# Substitutions in a minibinder against an L,D-TPase domain protein

The site posed a mixed chemical problem: a binder had to cover a tyrosine and several small or aliphatic side chains on helices, while accommodating charged residues and exposed loop backbone nearby. The target was an L,D-TPase catalytic domain-containing protein from a Verrucomicrobiota bacterium. All structures and binding outcomes here were computed, and none came from an assay.

Target sequence: MLSSKSLSGYVEEDRNLTVAMLAAGLGQDDYLRALLNAGANRNRLTSRDKMSALDIAAETGHWRAAQILLGGGPSPDRLRLEISLGLQRVALVKNGVPVYRTQCSTGRSGYSTKRGEFVITNKERYHRSTIYHVDMPYFMRLSCLDFGMHAGYVPDHPASHGCIRLPEEAARKFFSEIPVGTLVTVQ

Starting 64-residue minibinder: MKINYKEFRGLVKLMAEFLRQSKMSPEERKEEVELLRHAIRYIAKKRGFSDEEKEELFSLVREV

The predicted pose of the binder on its target:
Amino acid sequence: MLSSKSLSGYVEEDRNLTVAMLAAGLGQDDYLRALLNAGANRNRLTSRDKMSALDIAAETGHWRAAQILLGGGPSPDRLRLEISLGLQRVALVKNGVPVYRTQCSTGRSGYSTKRGEFVITNKERYHRSTIYHVDMPYFMRLSCLDFGMHAGYVPDHPASHGCIRLPEEAARKFFSEIPVGTLVTVQ
Amino acid sequence: MKINYKEFRGLVKLMAEFLRQSKMSPEERKEEVELLRHAIRYIAKKRGFSDEEKEELFSLVREV
């Protein structure tokens, strides 16, 4: 299933799409696994936009392909995060059971946090946004362009430019406990 | 997402078409074709495709 940006746009604009990039953009998980098993270089970049297969999977909304390209991740049945925009809350779910909940603050009107299914793509203990000039401790990037989760001020309402702000204790907990490739749902 | 033979054949055909239209170097194209051939062998074995089905798949990439 294709997301807001279709694979056809990449095909028309780039001369060096690999079979792994095509599989990622089409969300063809078994095919992607077979290509990687055969030695496909997941780090190749498109010629114009310098997009990896992971970037293409993220932009086309294929979270399982992104997880595969990251080298794996926990089954959602065993570990995931659930974020409710309406409640401004995050639940840590283990083995189908919510075991920890915390408040969060997401994107304010005009900067609404994107709904969807994402995976954590990387973690940075110390991250600074050069766009928003904000320190983002315990940064956990999501497979959806340029936003993620981090420690920050959590008022009783959505207040960010799209990132999910967490109390420091929660951010530290998730950063230490939740590996790259973990599913994060935003509803 | 278990892929059946017909669906996999469609994907192989699509990938072959993309590679034929690609502006990559001949050396890069040969590398991609070899990856595609390896993926065909792997999926065909995993799904138990017949010899006739495998030959059809390889024929789709022969002209790339």

The binder presented two helices. From the first, F8, L11 and M15 gathered around target Y31, while F18 lay against target V11 and L22. The second ran from E28 and E32, both paired with target R44, to R47, paired with target D30. Each mutant was built on the template, meaning the best design up to that point, and all substitutions were in the binder.

## H38K

Following H38K, the binder was predicted to bind more strongly. The histidine in the second helix had rested against target A38, and the lysine did the same, so the contacts did not explain the gain. K38 entered the template.

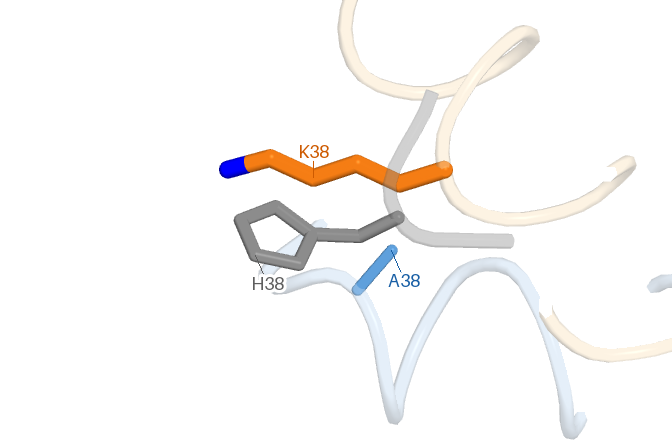
H38K beside target A38, with the old side chain gray, the new one orange and the target blue. In every panel, a dashed line is a polar contact in that particular model; the text counts only contacts that most of the models share.

## A39Y

The A39Y mutant was classed as sharply reducing predicted affinity. In the second helix, alanine had fitted against target Y31, A34 and L35, and tyrosine kept only the first two. Binder L14 and L35 picked up contacts, but binder F8, M15 and L35 lost target Y31, V19 and G39, respectively. The ring was probably too large for the space and shifted the surrounding interface. A39 stayed.

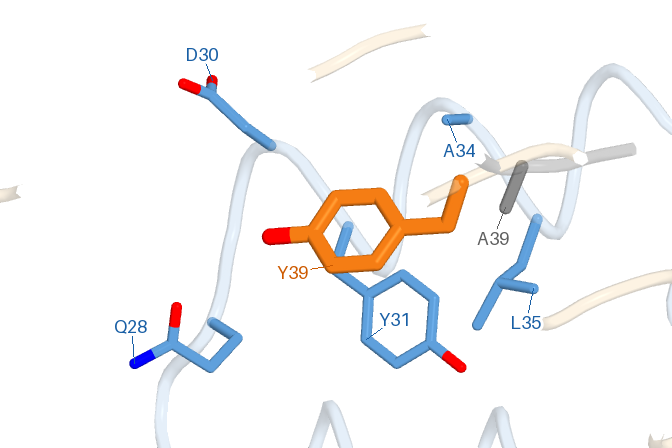
A39Y among target Q28, D30, Y31, A34 and L35.

## E17Q, S25T and E32D

The binder was changed by E17Q, S25T and E32D, and a large impairment of predicted binding followed. The mutant could not be placed reliably on the target. Neither E17 in the first helix nor S25 in the connecting loop had made a stable contact, whereas E32 had touched target T18 and V19 and hydrogen-bonded to the V19 backbone. Aspartate, one methylene shorter, may not have reached, although its effect was not isolated. None was kept.

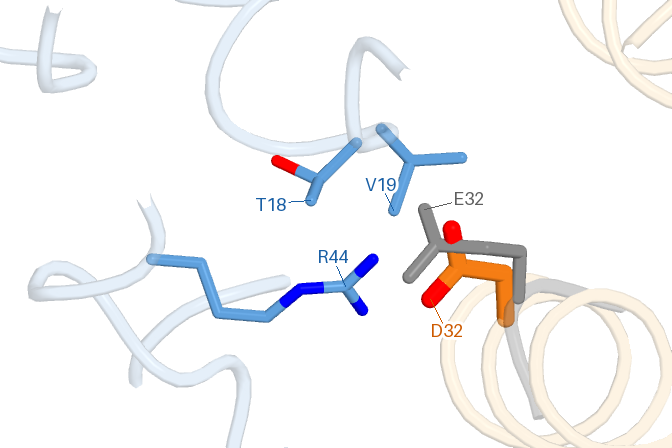
E32D near target T18, V19 and R44.

## Q21F and L35Q

Given Q21F and L35Q, the mutant was expected to fall far short of the template. Position 21, in the first helix, only grazed target V11 with either side chain. Binder L35 had covered target A38, G39 and A40; glutamine gave up A38 and hydrogen-bonded to the G39 backbone. That bond perhaps failed to repay the cost of desolvating an amide, but Q21F could also have contributed. Both were dropped.

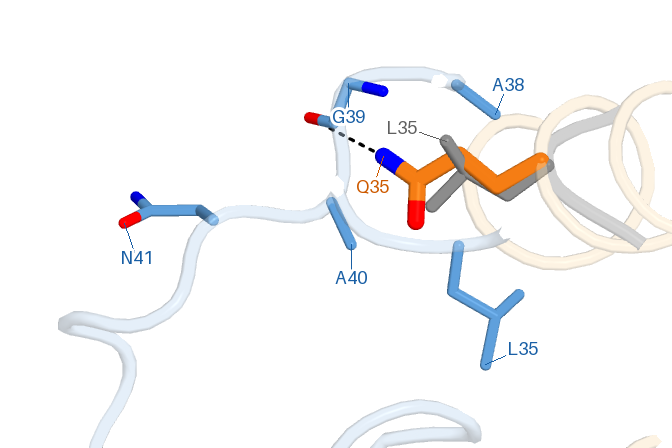
Binder L35Q beside target L35, A38, G39, A40 and N41.

## L14F, E32D and L35W

Where L14F, E32D and L35W were made, predicted affinity fell steeply. No trustworthy bound arrangement emerged, and the template stood. L14, in the first helix, had only brushed target L7 and L26. Tryptophan at binder position 35 may have been too bulky for the surface around target G39. E32D was also suspect, having now appeared in two mutants without a reliable placement.

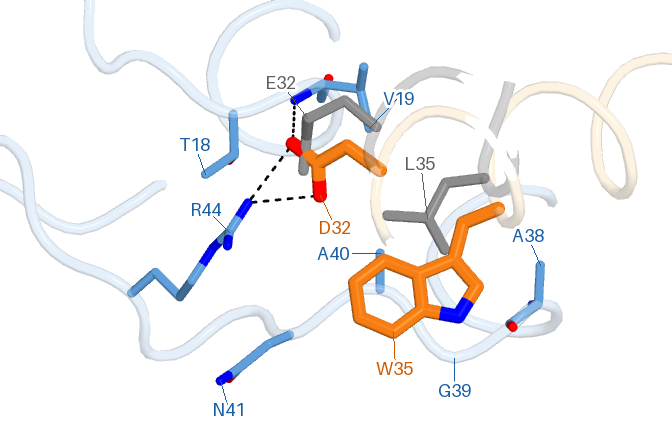
L35W and E32D with target T18, V19, A38, G39, A40 and R44.

## M15D and L35I

Following M15D and L35I, modelled binding was stronger. M15 had lain against target V19, L22 and Y31; aspartate lost L22 but added a hydrogen bond to Y31, whose hydroxyl is a natural partner for a carboxylate. Isoleucine kept binder position 35 nonpolar, held target G39 and A40, and exchanged target A38 for target L35. Binder I3 also settled against target D30. Either substitution could have supplied the gain, and both entered the template.

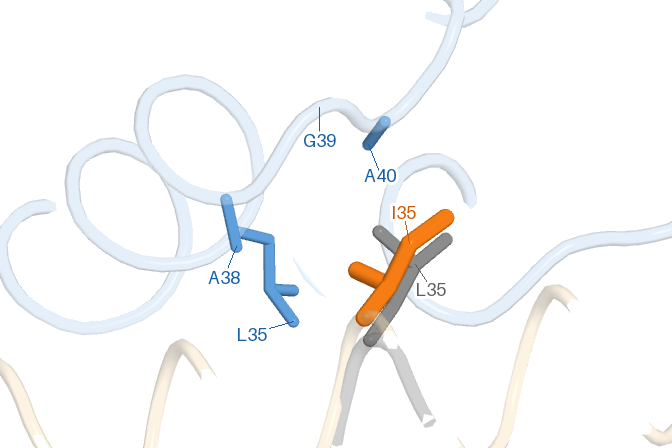
Binder L35I against target L35, A38, G39 and A40.

## E63M

The E63M mutant was classed as neutral for predicted affinity. Neither side chain at this C-terminal loop position made lasting contact with the target, which probably explained why losing the charge mattered so little. E63 remained.

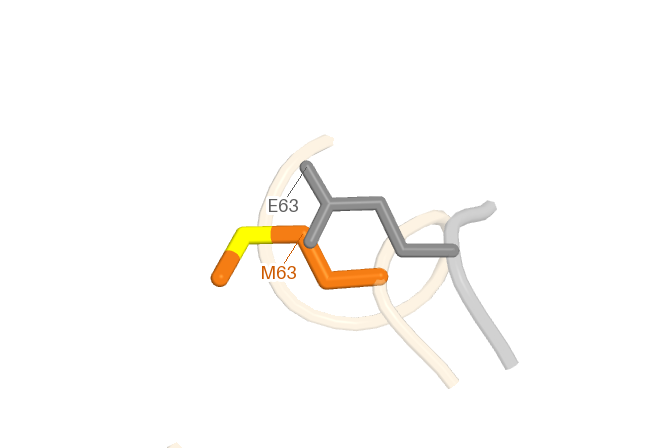
E63M, with no target residue close enough to be drawn.

## I3Y, M24Y and A39M

The binder received I3Y, M24Y and A39M, and computed binding was impaired. Near the N-terminus, Y3 reached target Y31 but lost the backbone hydrogen bond from I3 to target D30. In the connecting loop, Y24 lay against target R15 and N16 and bonded to the backbone of L17 and T18, where methionine had made only glancing contact. M39 added target Y31.

Other contacts formed too, yet binder F18, I35 and L36 lost target T18, L35 and Y31, respectively. Crowding at position 39 would agree with A39Y, though the three effects could not be separated. The template was unchanged.

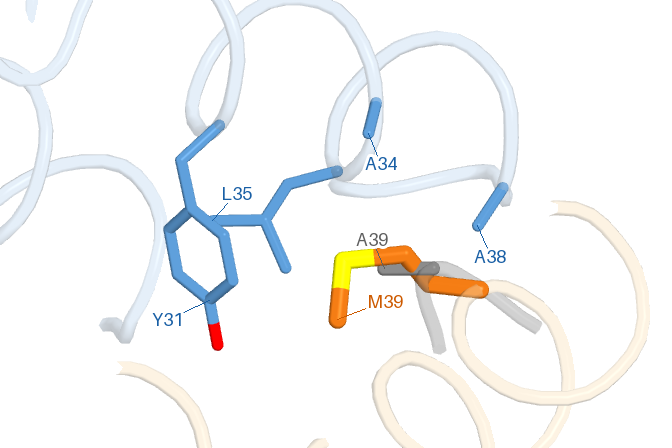
A39M among target Y31, A34, L35 and A38.

## K23D

Given K23D, the mutant was expected to roughly equal the template. The loop lysine had sat against target R15, a like charge. Aspartate kept the contact, and the two backbones formed a hydrogen bond. Neighboring binder residues gained contacts with target R15 and N16, but F18 lost target T18 and V19, and L36 lost target Y31. These changes may have cancelled, and K23D was not adopted here.

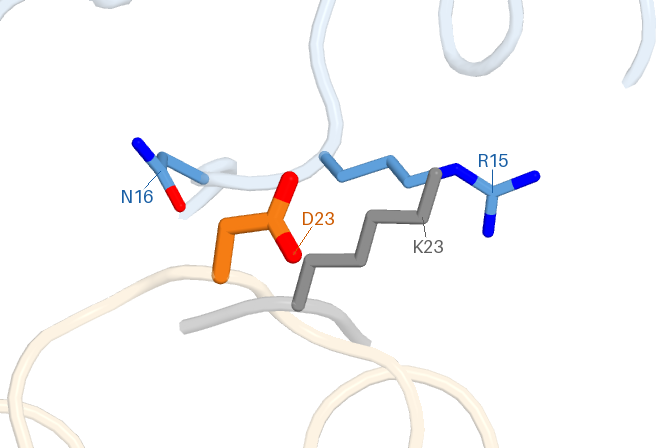
K23D beside target R15 and N16.

## K23D, L36I and Y42L

Where K23D, L36I and Y42L were made together, predicted affinity climbed. D23 again bonded backbone to backbone with target R15. In the second helix, position 36 switched from target Y31 to V19, and position 42 from target A34 to N37 and A38. Since K23D alone had been neutral, the gain probably required one or both aliphatic substitutions, which may have seated this helix better. All three joined the template.

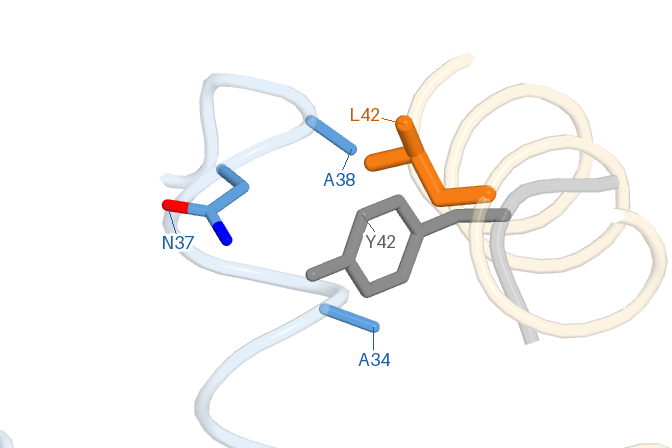
Y42L beside target A34, N37 and A38.

## L19F, S22Y and I36W

Following L19F, S22Y and I36W, the binder was predicted to bind far more weakly. F19, in the first helix, kept leucine's contact with target V19. In the loop, where serine had only skimmed target R15, Y22 hydrogen-bonded to the target backbone from D14 through L17. W36 left target V19 and bonded to target Y31. Despite other gains, binder I3 and I35 lost their packing against target D30 and L35. Three added aromatics may have strained the fit more than the new bonds could repay, and none was retained.

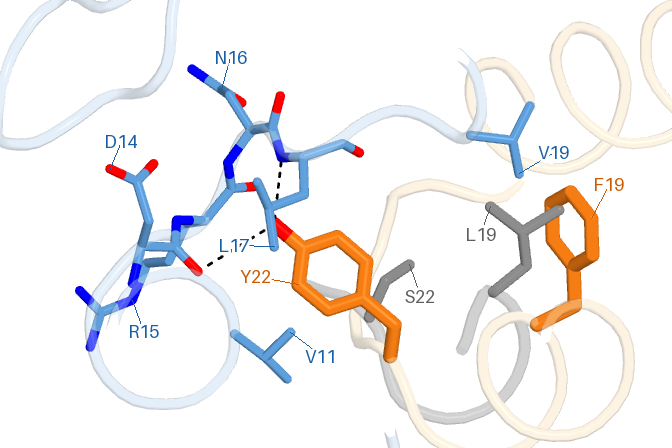
S22Y and L19F with target V11, D14, R15, N16, L17 and V19.

## K2G and F18H

The K2G and F18H mutant was classed as neutral for computed affinity. Position 2 stayed at the fringe of target D30. F18 had spanned target V11, R15, L17 and L22; histidine kept the last two and hydrogen-bonded to the L17 backbone, plausibly trading nonpolar contact for a polar bond. The template kept K2 and F18.

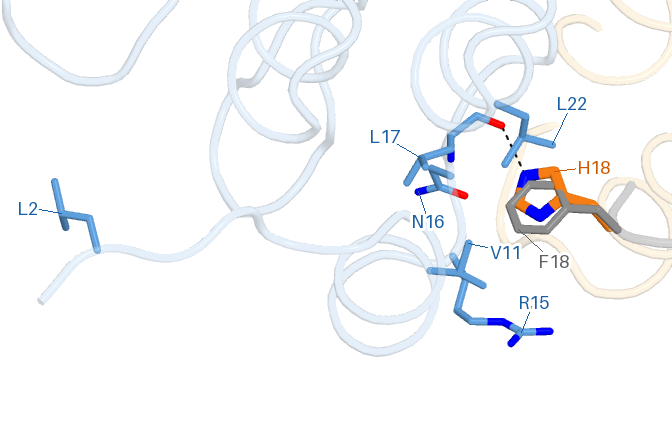
F18H among target V11, R15, N16, L17 and L22.

## K13N and R47Q

The binder was changed by K13N and R47Q, with no net effect on predicted binding. Position 13, in the first helix, had no persistent target contact before or after. Q47 gave up the salt bridge to target D30, and binder I3 lost its backbone bond to the same residue. These interactions seemed to contribute little, perhaps because water competed for them. Neither substitution was kept.

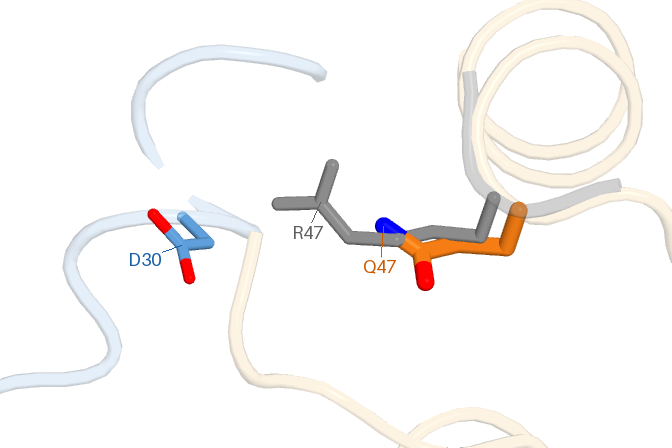
R47Q near target D30.

## M1Q

Given M1Q, the mutant was expected to bind about as well as the template. Methionine and glutamine alike only brushed target D30, so the N-terminal side chain apparently had little to offer. M1 stayed.

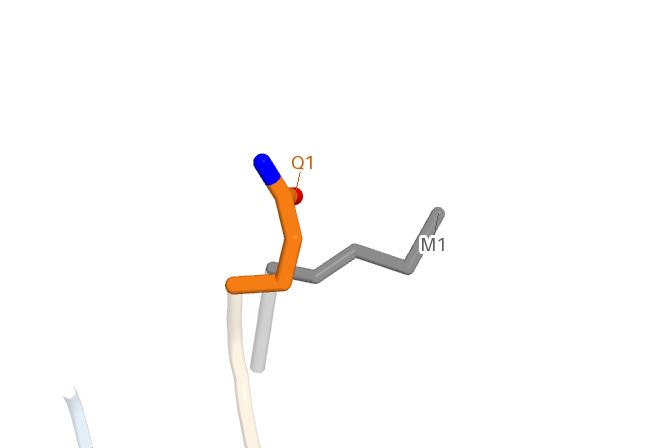
M1Q, with no target residue near enough to be shown.

## R41N and R47F

Where R41N and R47F were made, modelled affinity was preserved. Position 41, in the second helix, held no steady contact either way. F47 lay against target D30 in place of the salt bridge, and binder I3 again lost its backbone bond, amid small shifts in packing elsewhere. This reinforced the inference that the bridge was dispensable. Neither substitution was carried forward.

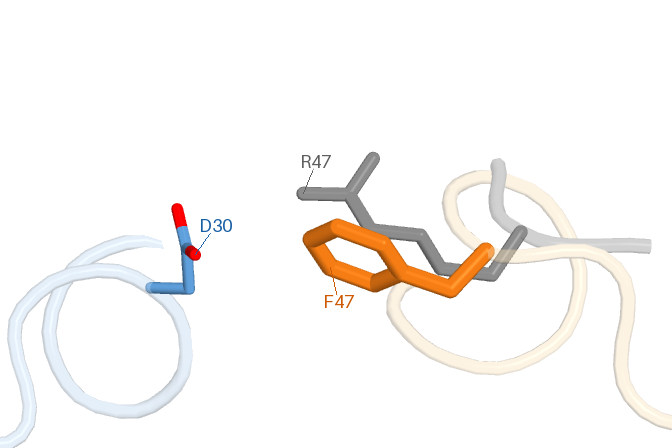
R47F beside target D30.

## The final design

The best design carried M15D, K23D, L35I, L36I, H38K and Y42L. It was predicted to bind far better than the starting design, and its interface was modelled with confidence.

Final sequence: MKINYKEFRGLVKLDAEFLRQSDMSPEERKEEVEIIRKAIRLIAKKRGFSDEEKEELFSLVREV

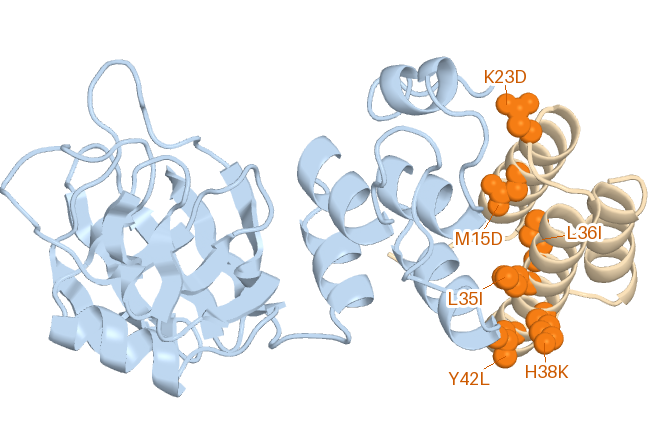
The final complex, with the target pale blue, the binder pale orange and the side chains that differ from the start as orange spheres.

## What the target wanted from a binder

The predictions favored compact nonpolar packing with a few well-placed polar groups. On the binder's first helix, F8 and L11 covered target Y31, D15 hydrogen-bonded to it, and L19 met target V19. Position 18 appeared to accept either phenylalanine or histidine. On the second helix, the favored set was aliphatic I35, I36 and L42, a small alanine at 39, and a glutamate at 32 long enough to reach the target V19 backbone. Lysine at 38 was the only substitution to improve predicted binding by itself. The salt bridge from binder R47 appeared optional, and the terminal substitutions M1Q and E63M made little difference.

The predictions argued against bulk at binder position 39 most directly. Less certainly, because these came in combinations, they disfavored aspartate at 32, glutamine or tryptophan at 35, and aromatics placed together at 19, 22 and 36. Extra hydrogen bonds to the target's loops did not ensure better predicted binding, and side chains sized to preserve the helical packing looked the safer choice.